Editing a minibinder against the flagellar secretion chaperone FliS

The target is the flagellar secretion chaperone FliS from Alphaproteobacteria.

Target sequence: MSNGEKLDSLFLVDNKEATVGAINNIKKIIKLTLDQIEQLKSEKVHNSKSIELCQNTIKNLYMLINTIDKERNTTISKDLDYLYKHCLFAVVRVRDHKDFDFLDGCIQILSDITEGWDRVGSAVKKAPAFG

Starting binder sequence: PPSLAAIAYEILLSILLDNEDDDEEDVKEKIKIIDKLIELLEEDEDYDESSEILISFLKGAKYDYETKGPDFKFFPFKIFR

The two are predicted to dock like this:
Amino acid sequence: MSNGEKLDSLFLVDNKEATVGAINNIKKIIKLTLDQIEQLKSEKVHNSKSIELCQNTIKNLYMLINTIDKERNTTISKDLDYLYKHCLFAVVRVRDHKDFDFLDGCIQILSDITEGWDRVGSAVKKAPAFG
Amino acid sequence: PPSLAAIAYEILLSILLDNEDDDEEDVKEKIKIIDKLIELLEEDEDYDESSEILISFLKGAKYDYETKGPDFKFFPFKIFR
Repeated sequence: MSNGEKLDSLFLVDNKEATVGAINNIKKIIKLTLDQIEQLKSEKVHNSKSIELCQNTIKNLYMLINTIDKERNTTISKDLDYLYKHCLFAVVRVRDHKDFDFLDGCIQILSDITEGWDRVGSAVKKAPAFG
Repeated sequence: PPSLAAIAYEILLSILLDNEDDDEEDVKEKIKIIDKLIELLEEDEDYDESSEILISFLKGAKYDYETKGPDFKFFPFKIFR
């Protein structure tokens, strides 16, 4: 049973392989989102293609937000929610207002989150086998 | 000119990041500012999806200040230490 703030109990629900798989899926979505934001930032255009790119990025960010188990109410889950919402706000500003100013923070945020999931994934793979 | 949502977001970031020496009265003032921002956004003629996202963020921050007081620290870049 989870006692709230323990990171390892968050990732030991089913088995090691399922946990590693979930982390890998999250990292793939973050990588896609990061690439999309880098393209938006570097091109700084507002046309039908860039609007479609924004909408795909927003969809990915909502998927990431929906992966957060807010029932556990951990510091990590609340911080992730804040960070994903910052990125979401930034991309919506591009889509609806041609406002690129909030994108600068998104790349560092998503890179830091990816690095964190990399460390968690490595820790899970090195954990003693169950059974 | 920047929209109300953009201005309100900058104000929210300013109060969240200025937290090193908060006491109970500082937190109370931050909650008042958050409440005012929500009110202004809800009455904004240009209300849109960015306003909705920001109000969700504001309500989360208000809840954290109400439940944790000065112990709430916004440190987004150190989540996996």

The structures and the outcomes below are all computed: each effect is a model's estimate of the interface, and no experiment has confirmed any of them.

The first variant changes two positions on the binder's first helix, Ala5Gln + Tyr9Trp, with the starting design as the template. Predicted affinity falls. In the template, Tyr9 packs against the target's His86, Phe89 and Phe102 and hydrogen-bonds to His86, while Ala5 only grazes Phe89 and Arg93. The variant gets no trustworthy placement, so its contacts cannot be compared. A polar Gln near Phe89 and a bulkier ring at 9 may both suit this greasy patch poorly, but the pair cannot be separated. The template stays as it was.

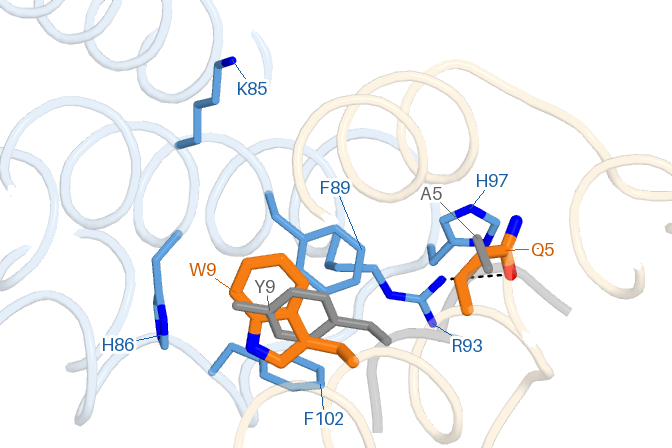
Close-up of Tyr9Trp and Ala5Gln with the target's Lys85, His86, Phe89, Arg93, His97 and Phe102; the old side chains are gray, the new ones orange and the target's residues blue. The close-ups each come from a single predicted structure, whose polar contacts are dashed; a bond that most other predictions lack is treated as absent in the text.

The second variant is Lys68Asn, on the binder's third helix. The modelled interface is essentially unchanged, and the edit is not kept. Lys68 sits near the target's Lys78, two positive charges side by side. Asn68 removes that clash but makes no lasting contact of its own, and Glu49 loses its hydrogen bond to the target's Tyr62. Relieving the repulsion, it seems, is not enough without something attractive in its place.

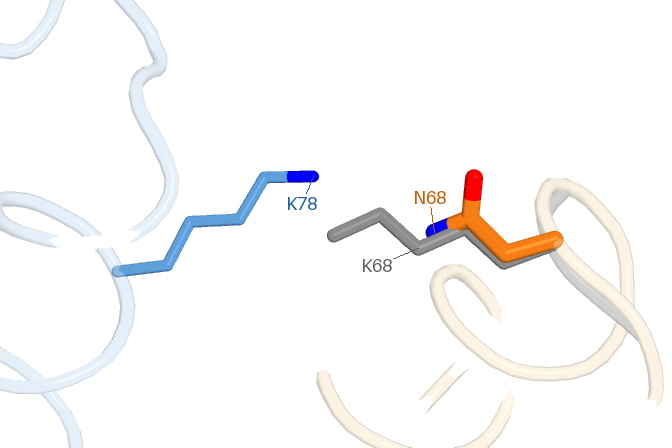
Close-up of Lys68Asn with the target's Lys78.

The same position is edited again, this time as Lys68Glu. The variant comes out ahead in the prediction and becomes the template. Glu68 forms a salt bridge with the target's Lys78, where the old lysine faced a like charge. The likely reason is simple: a negative side chain attracts this lysine, whereas a positive one repels it and a neutral one does neither.

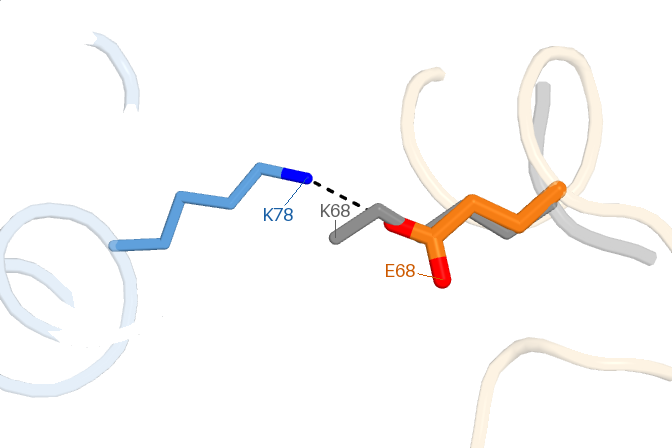
Close-up of Lys68Glu with the target's Lys78.

Next is Lys78Pro, an edit to the binder's own Lys78, on its fourth helix. Predicted affinity holds level, and the template is unchanged. The binder's lysine has no lasting contact with the target, and Pro78 does little more than brush the target's Asp79. With so little touching before or after, a flat result is unsurprising.

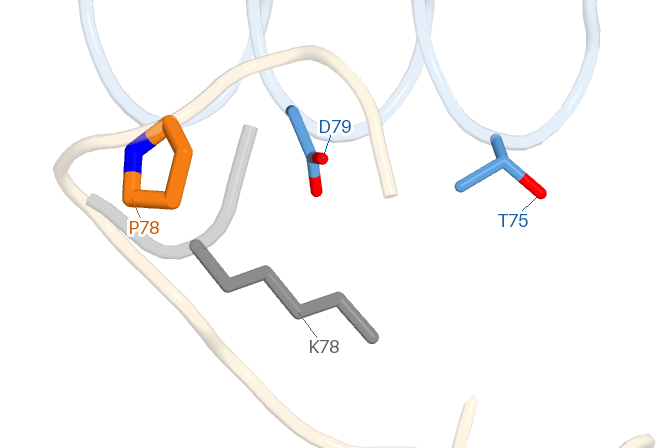
Close-up of Lys78Pro with the target's Thr75 and Asp79.

Glu49Ile + Ile53Thr alters two neighbours on the third helix. This variant is far less likely to bind, by the model, and is dropped. In the template, Glu49 pairs with the target's Arg95, packs on Val92 and hydrogen-bonds to Tyr62, while Ile53 packs on Leu88, Phe89 and Val92. The variant's placement is too uncertain to read contacts from. The edits put a greasy residue where a charge was paired and a more polar one where grease was buried, which may explain the drop, though not how the two share it.

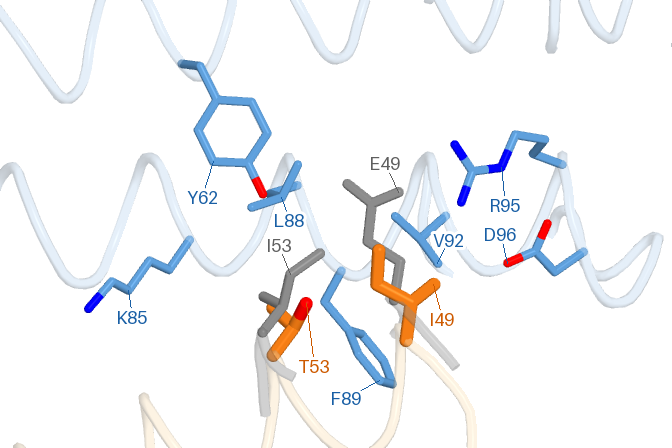
Close-up of Ile53Thr and Glu49Ile with the target's Tyr62, Lys85, Leu88, Phe89, Val92, Arg95 and Asp96.

Ala5Met + Asp48Asn pairs the first helix with a loop. The modelled interface deteriorates sharply, and the template stands. Ala5 lies lightly against the target's Phe89 and Arg93; Asp48 hydrogen-bonds to His97, although it also sits near the like-charged Asp96. Again the model offers no dependable placement. Met may be too long for the space at 5, or the loss of charge at 48 may matter; this variant cannot say which.

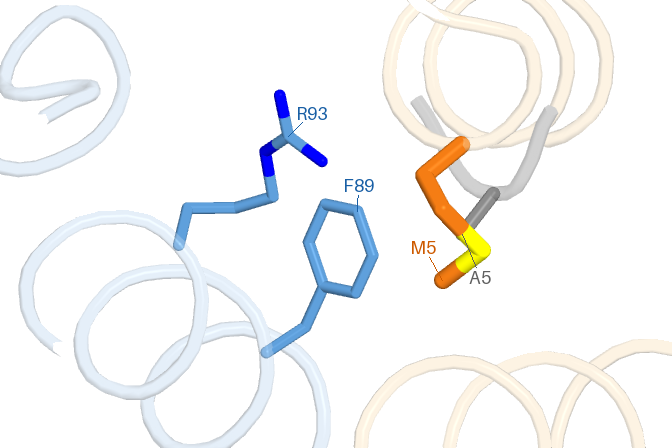
Close-up of Ala5Met with the target's Phe89 and Arg93.

Phe57Met + Phe75Gln edits the third helix and a loop. Predicted affinity rises, and both edits enter the template. Phe57 packs on the target's Tyr82 and Lys85; Met57 keeps only the Lys85 contact. Gln75 comes just within reach of Asp79, where Phe75 touched nothing steadily. Elsewhere, the binder's Phe80 gains packing on Ile76, Trp117 and Val120. That added hydrophobic contact may account for the gain, but it cannot be assigned to either edit.

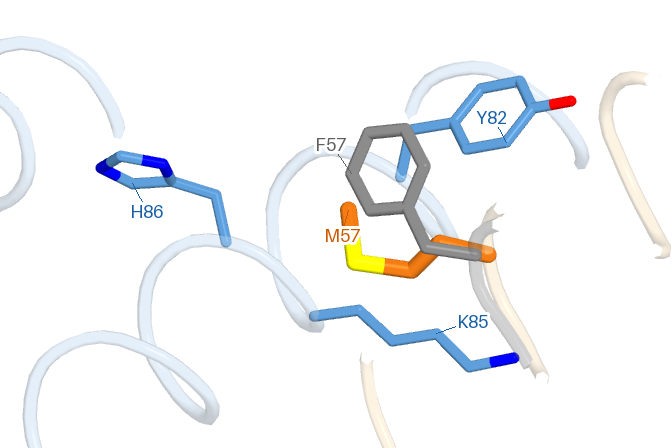
Close-up of Phe57Met with the target's Tyr82, Lys85 and His86.

Ser14Glu is a single edit on the first helix. The variant falls far behind in the prediction and is set aside. Ser14 has no steady contact with the target, and the model finds no reliable placement once Glu is there. The contacts do not explain so large a loss.

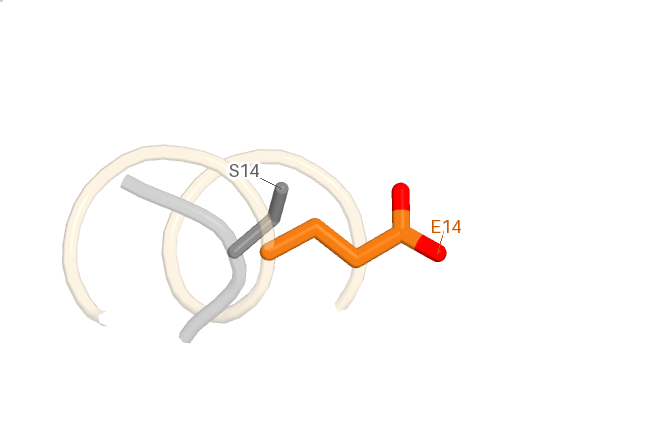
Close-up of Ser14Glu, with the variant laid onto the earlier design's pose; no target residue is close enough to be drawn.

Ile53Ala returns to the third helix, now with one edit alone. Predicted affinity falls steeply, and Ile53 is retained. This side chain packs on the target's Leu88, Phe89 and Val92, and with alanine the placement is no longer reliable. Alanine probably has too little hydrophobic bulk to cover the three residues. Since this edit does its damage alone, the loss of Ile53 could also have weighed heavily in the earlier pair with Glu49Ile.

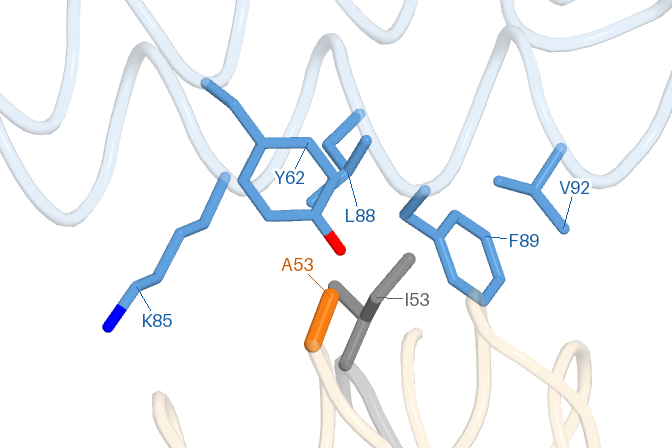
Close-up of Ile53Ala with the target's Tyr62, Lys85, Leu88, Phe89 and Val92.

Ala5Val + Tyr9Phe revisits the two first-helix positions of the opening variant. The modelled interface improves, and both edits are carried forward. Val5 now packs properly on the target's Phe89. Phe9 keeps the packing on His86, Phe89 and Phe102 but gives up the hydrogen bond to His86. Several contacts shift elsewhere: Leu12 and Leu16 reach Tyr82, while Gly60 and Ala61 lose backbone hydrogen bonds to it. Modest hydrophobic bulk at 5 and a plain aromatic ring at 9 seem to suit this patch, though the two edits are not tested apart.

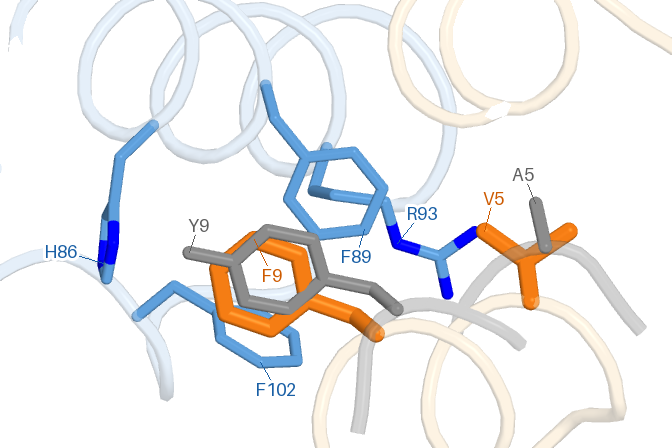
Close-up of Tyr9Phe and Ala5Val with the target's His86, Phe89, Arg93 and Phe102.

Gly60Asn changes a third-helix position that has no steady contact in the current template. The variant is more likely to bind, by the model, and becomes the new template. Asn60 hydrogen-bonds to the target's Asp81 and packs on Tyr82, and its backbone hydrogen-bonds to Tyr82 as well. Ala61 regains its own backbone hydrogen bond there. The probable benefit is that a polar side chain now meets Asp81, where glycine had none to offer.

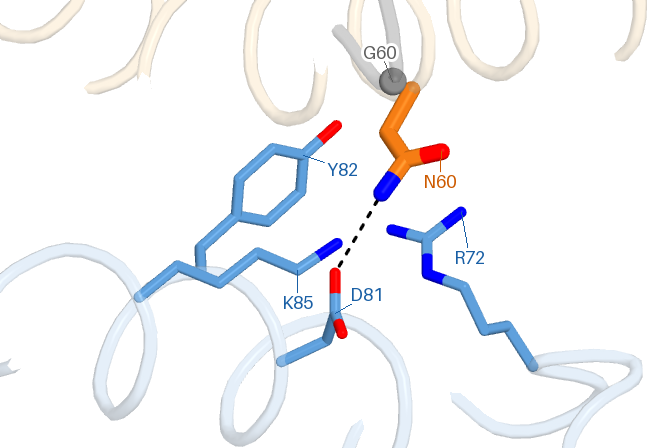
Close-up of Gly60Asn with the target's Arg72, Asp81, Tyr82 and Lys85.

Leu17Glu + Asp64Gln joins a first-helix edit to one on the third. Predicted affinity drops, and neither edit is kept. Position 17 has no steady contact before or after. Asp64 forms a salt bridge with the target's Lys78 and a hydrogen bond to Tyr82; Gln64 keeps only packing on Lys78. Glu68 loses its salt bridge to that lysine too. Weaker charge pairing at Lys78 is a plausible cause, but the effect of Leu17Glu is not isolated here.

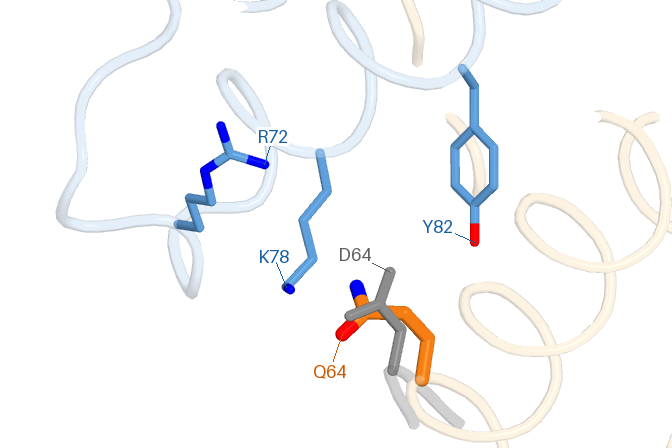
Close-up of Asp64Gln with the target's Arg72, Lys78 and Tyr82.

Lys28Glu + Asp64Gln keeps the second of those edits and adds one on the second helix. The modelled interface worsens by a wide margin, and the template remains. Residue 28 has no steady contact with the target in either form. Gln64 again loses the salt bridge to Lys78 and the hydrogen bond to Tyr82, and Asn60 loses its backbone hydrogen bond and packing at Tyr82. A neutral side chain probably serves Lys78 less well, but that need not be the whole story.

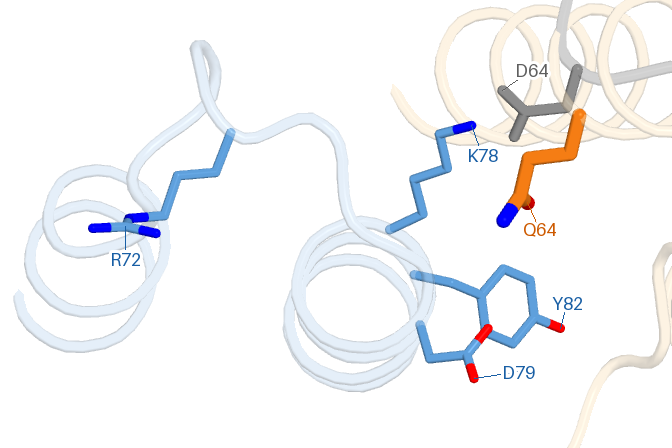
Close-up of Asp64Gln with the target's Arg72, Lys78, Asp79 and Tyr82.

Phe9Val + Glu49Gln edits the first and third helices together. The variant comes out behind in the prediction and is not adopted. Val9 still packs on the target's Phe89 and Phe102 but no longer on His86. Gln49 keeps its packing on Val92 and exchanges the salt bridge with Arg95 for a hydrogen bond. A smaller side chain and a lost charge could each cost something, and the result does not divide the blame.

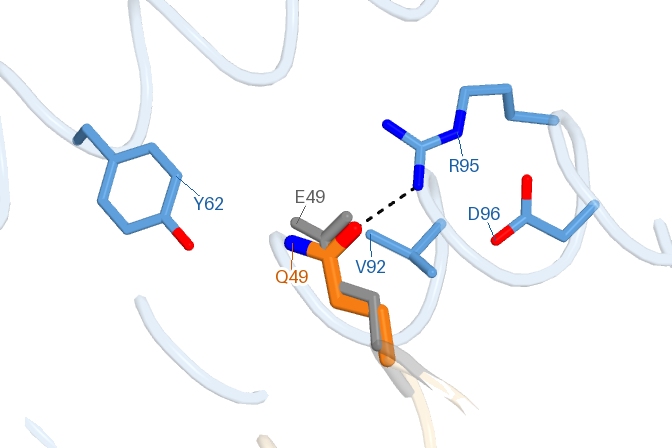
Close-up of Glu49Gln with the target's Tyr62, Val92, Arg95 and Asp96.

Ala6Gly + Phe9Gln makes two edits on the first helix. Predicted affinity falls heavily, and the template keeps Ala6 and Phe9. Gly6 hardly reaches the target's Phe102, on which Ala6 packs. Gln9 hydrogen-bonds to His86 and still packs on His86 and Phe89, but it loses Phe102 altogether. The shared weakness is poorer hydrophobic cover over Phe102, a likely reason for the drop.

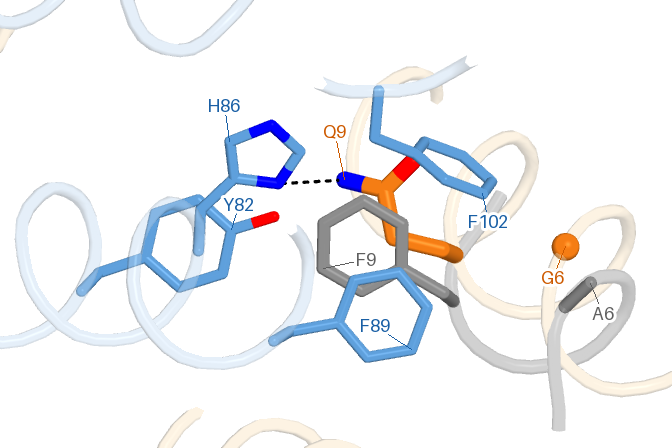
Close-up of Phe9Gln and Ala6Gly with the target's Tyr82, His86, Phe89 and Phe102.

Asp64Gln now stands alone. The variant is less likely to bind, by the model, and Asp64 stays. As before, the salt bridge to the target's Lys78 and the hydrogen bond to Tyr82 disappear while the packing on Lys78 remains. Losing the negative charge is the simplest explanation. The drop is smaller than when Lys28Glu came along, so that edit may add harm of its own, though no contact shows how.

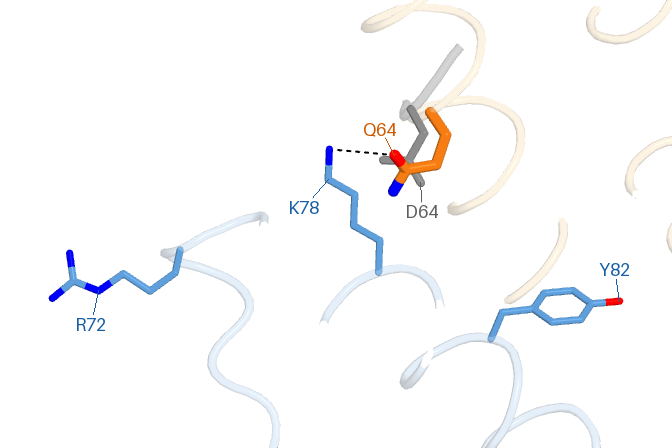
Close-up of Asp64Gln with the target's Arg72, Lys78 and Tyr82.

Ser3Tyr + Asp64Glu combines an N-terminal loop edit with another at position 64. The modelled interface deteriorates greatly, and neither edit is kept. Tyr3 gives up even the slight touch Ser3 had on the target's Arg93. Glu64 preserves the salt bridge with Lys78 but not the hydrogen bond to Tyr82. The longer acid may fit less well beside Tyr82, yet Ser3Tyr could equally be responsible.

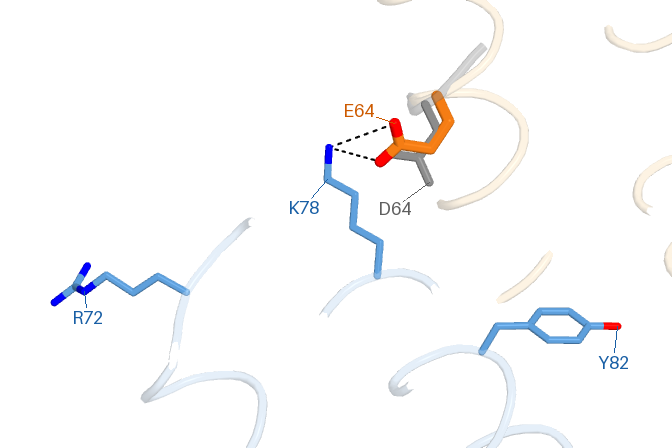
Close-up of Asp64Glu with the target's Arg72, Lys78 and Tyr82.

Leu17Glu is tried by itself on the first helix. Predicted affinity declines, and Leu17 is kept. Neither side chain has a steady contact with the target, and the variant even gains packing from Ile53 on Lys85 and from Met57 on His86. The contacts do not account for the loss.

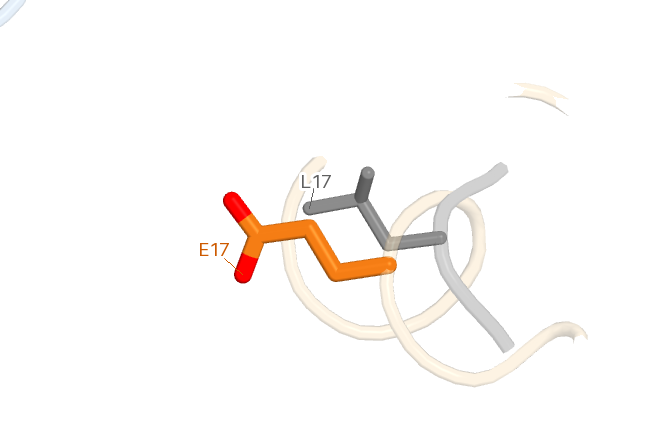
Close-up of Leu17Glu; no target residue is close enough to be drawn.

Leu16Ser + Arg81Ser pairs a first-helix edit with one at the binder's C-terminal end. The variant lands far behind in the prediction, and the template is unchanged. Leu16 packs on the target's Tyr82, which Ser16 scarcely meets; Arg81's faint contact with Arg119 vanishes. Ala6 also loses its packing on Phe102. The small, polar serine at 16 probably covers Tyr82 poorly, but the part played by Arg81Ser remains unknown.

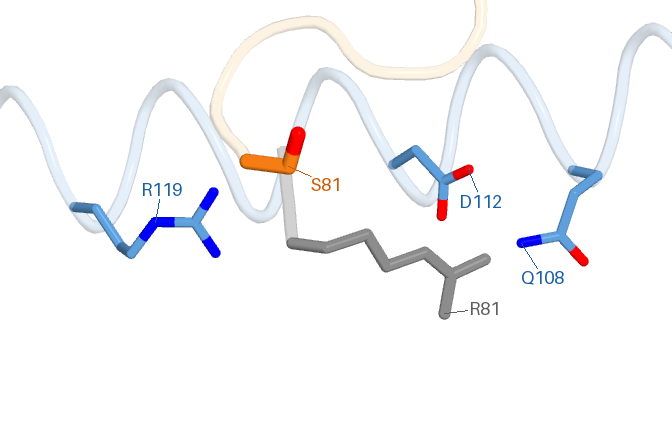
Close-up of Arg81Ser with the target's Gln108, Asp112 and Arg119.

The overall best is therefore the Gly60Asn variant, which also carries Lys68Glu, Phe57Met, Phe75Gln, Ala5Val and Tyr9Phe. Its predicted affinity is far above that of the starting design.

Final binder sequence: PPSLVAIAFEILLSILLDNEDDDEEDVKEKIKIIDKLIELLEEDEDYDESSEILISMLKNAKYDYETEGPDFKFQPFKIFR

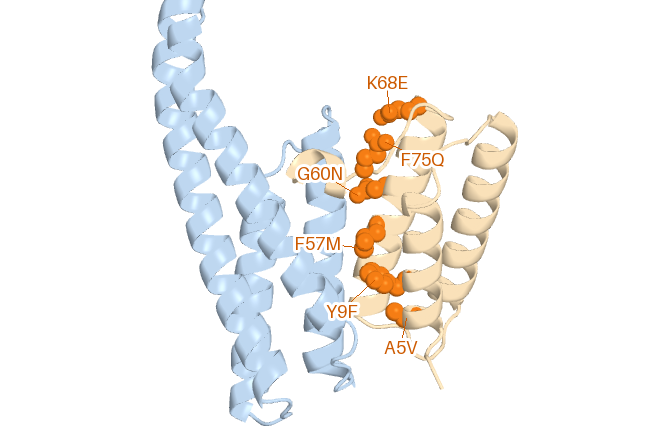
The whole final complex, with the target in pale blue, the binder in pale orange and the side chains that differ from the start as orange spheres.

What this target wants, as far as the predictions go, is a hydrophobic face flanked by well-placed negative charge. The target's Leu88, Phe89, Val92 and Phe102 favor greasy partners. Ile53 is the clearest case, since trimming it to alanine is costly by itself. Phe at 9 and Val at 5 are favored as a pair; the Trp, Val and Gln variants at 9 all do worse, as do those with Gln or Met at 5, but always alongside a second edit. Ala6 and Leu16 also appear worth keeping, with the same caution.

The target's Lys78 favors acids. Glu at 68 helps where a neutral Asn does not, and Asp at 64 is better than Gln; Glu at 64 is tested only beside another edit. Asn at 60 suits Asp81 and Tyr82. Glu49, facing Arg95, is best left acidic, although both of its replacements came with partners. The fourth helix, especially Phe80, adds hydrophobic contacts that these edits never test directly.

The predictions advise against shrinking or polarizing the buried hydrophobic positions, and against placing positive charge beside Lys78. They also warn against introducing Glu at 14 or 17: both sit away from the target, yet both edits are predicted to weaken binding, for reasons the contacts do not reveal.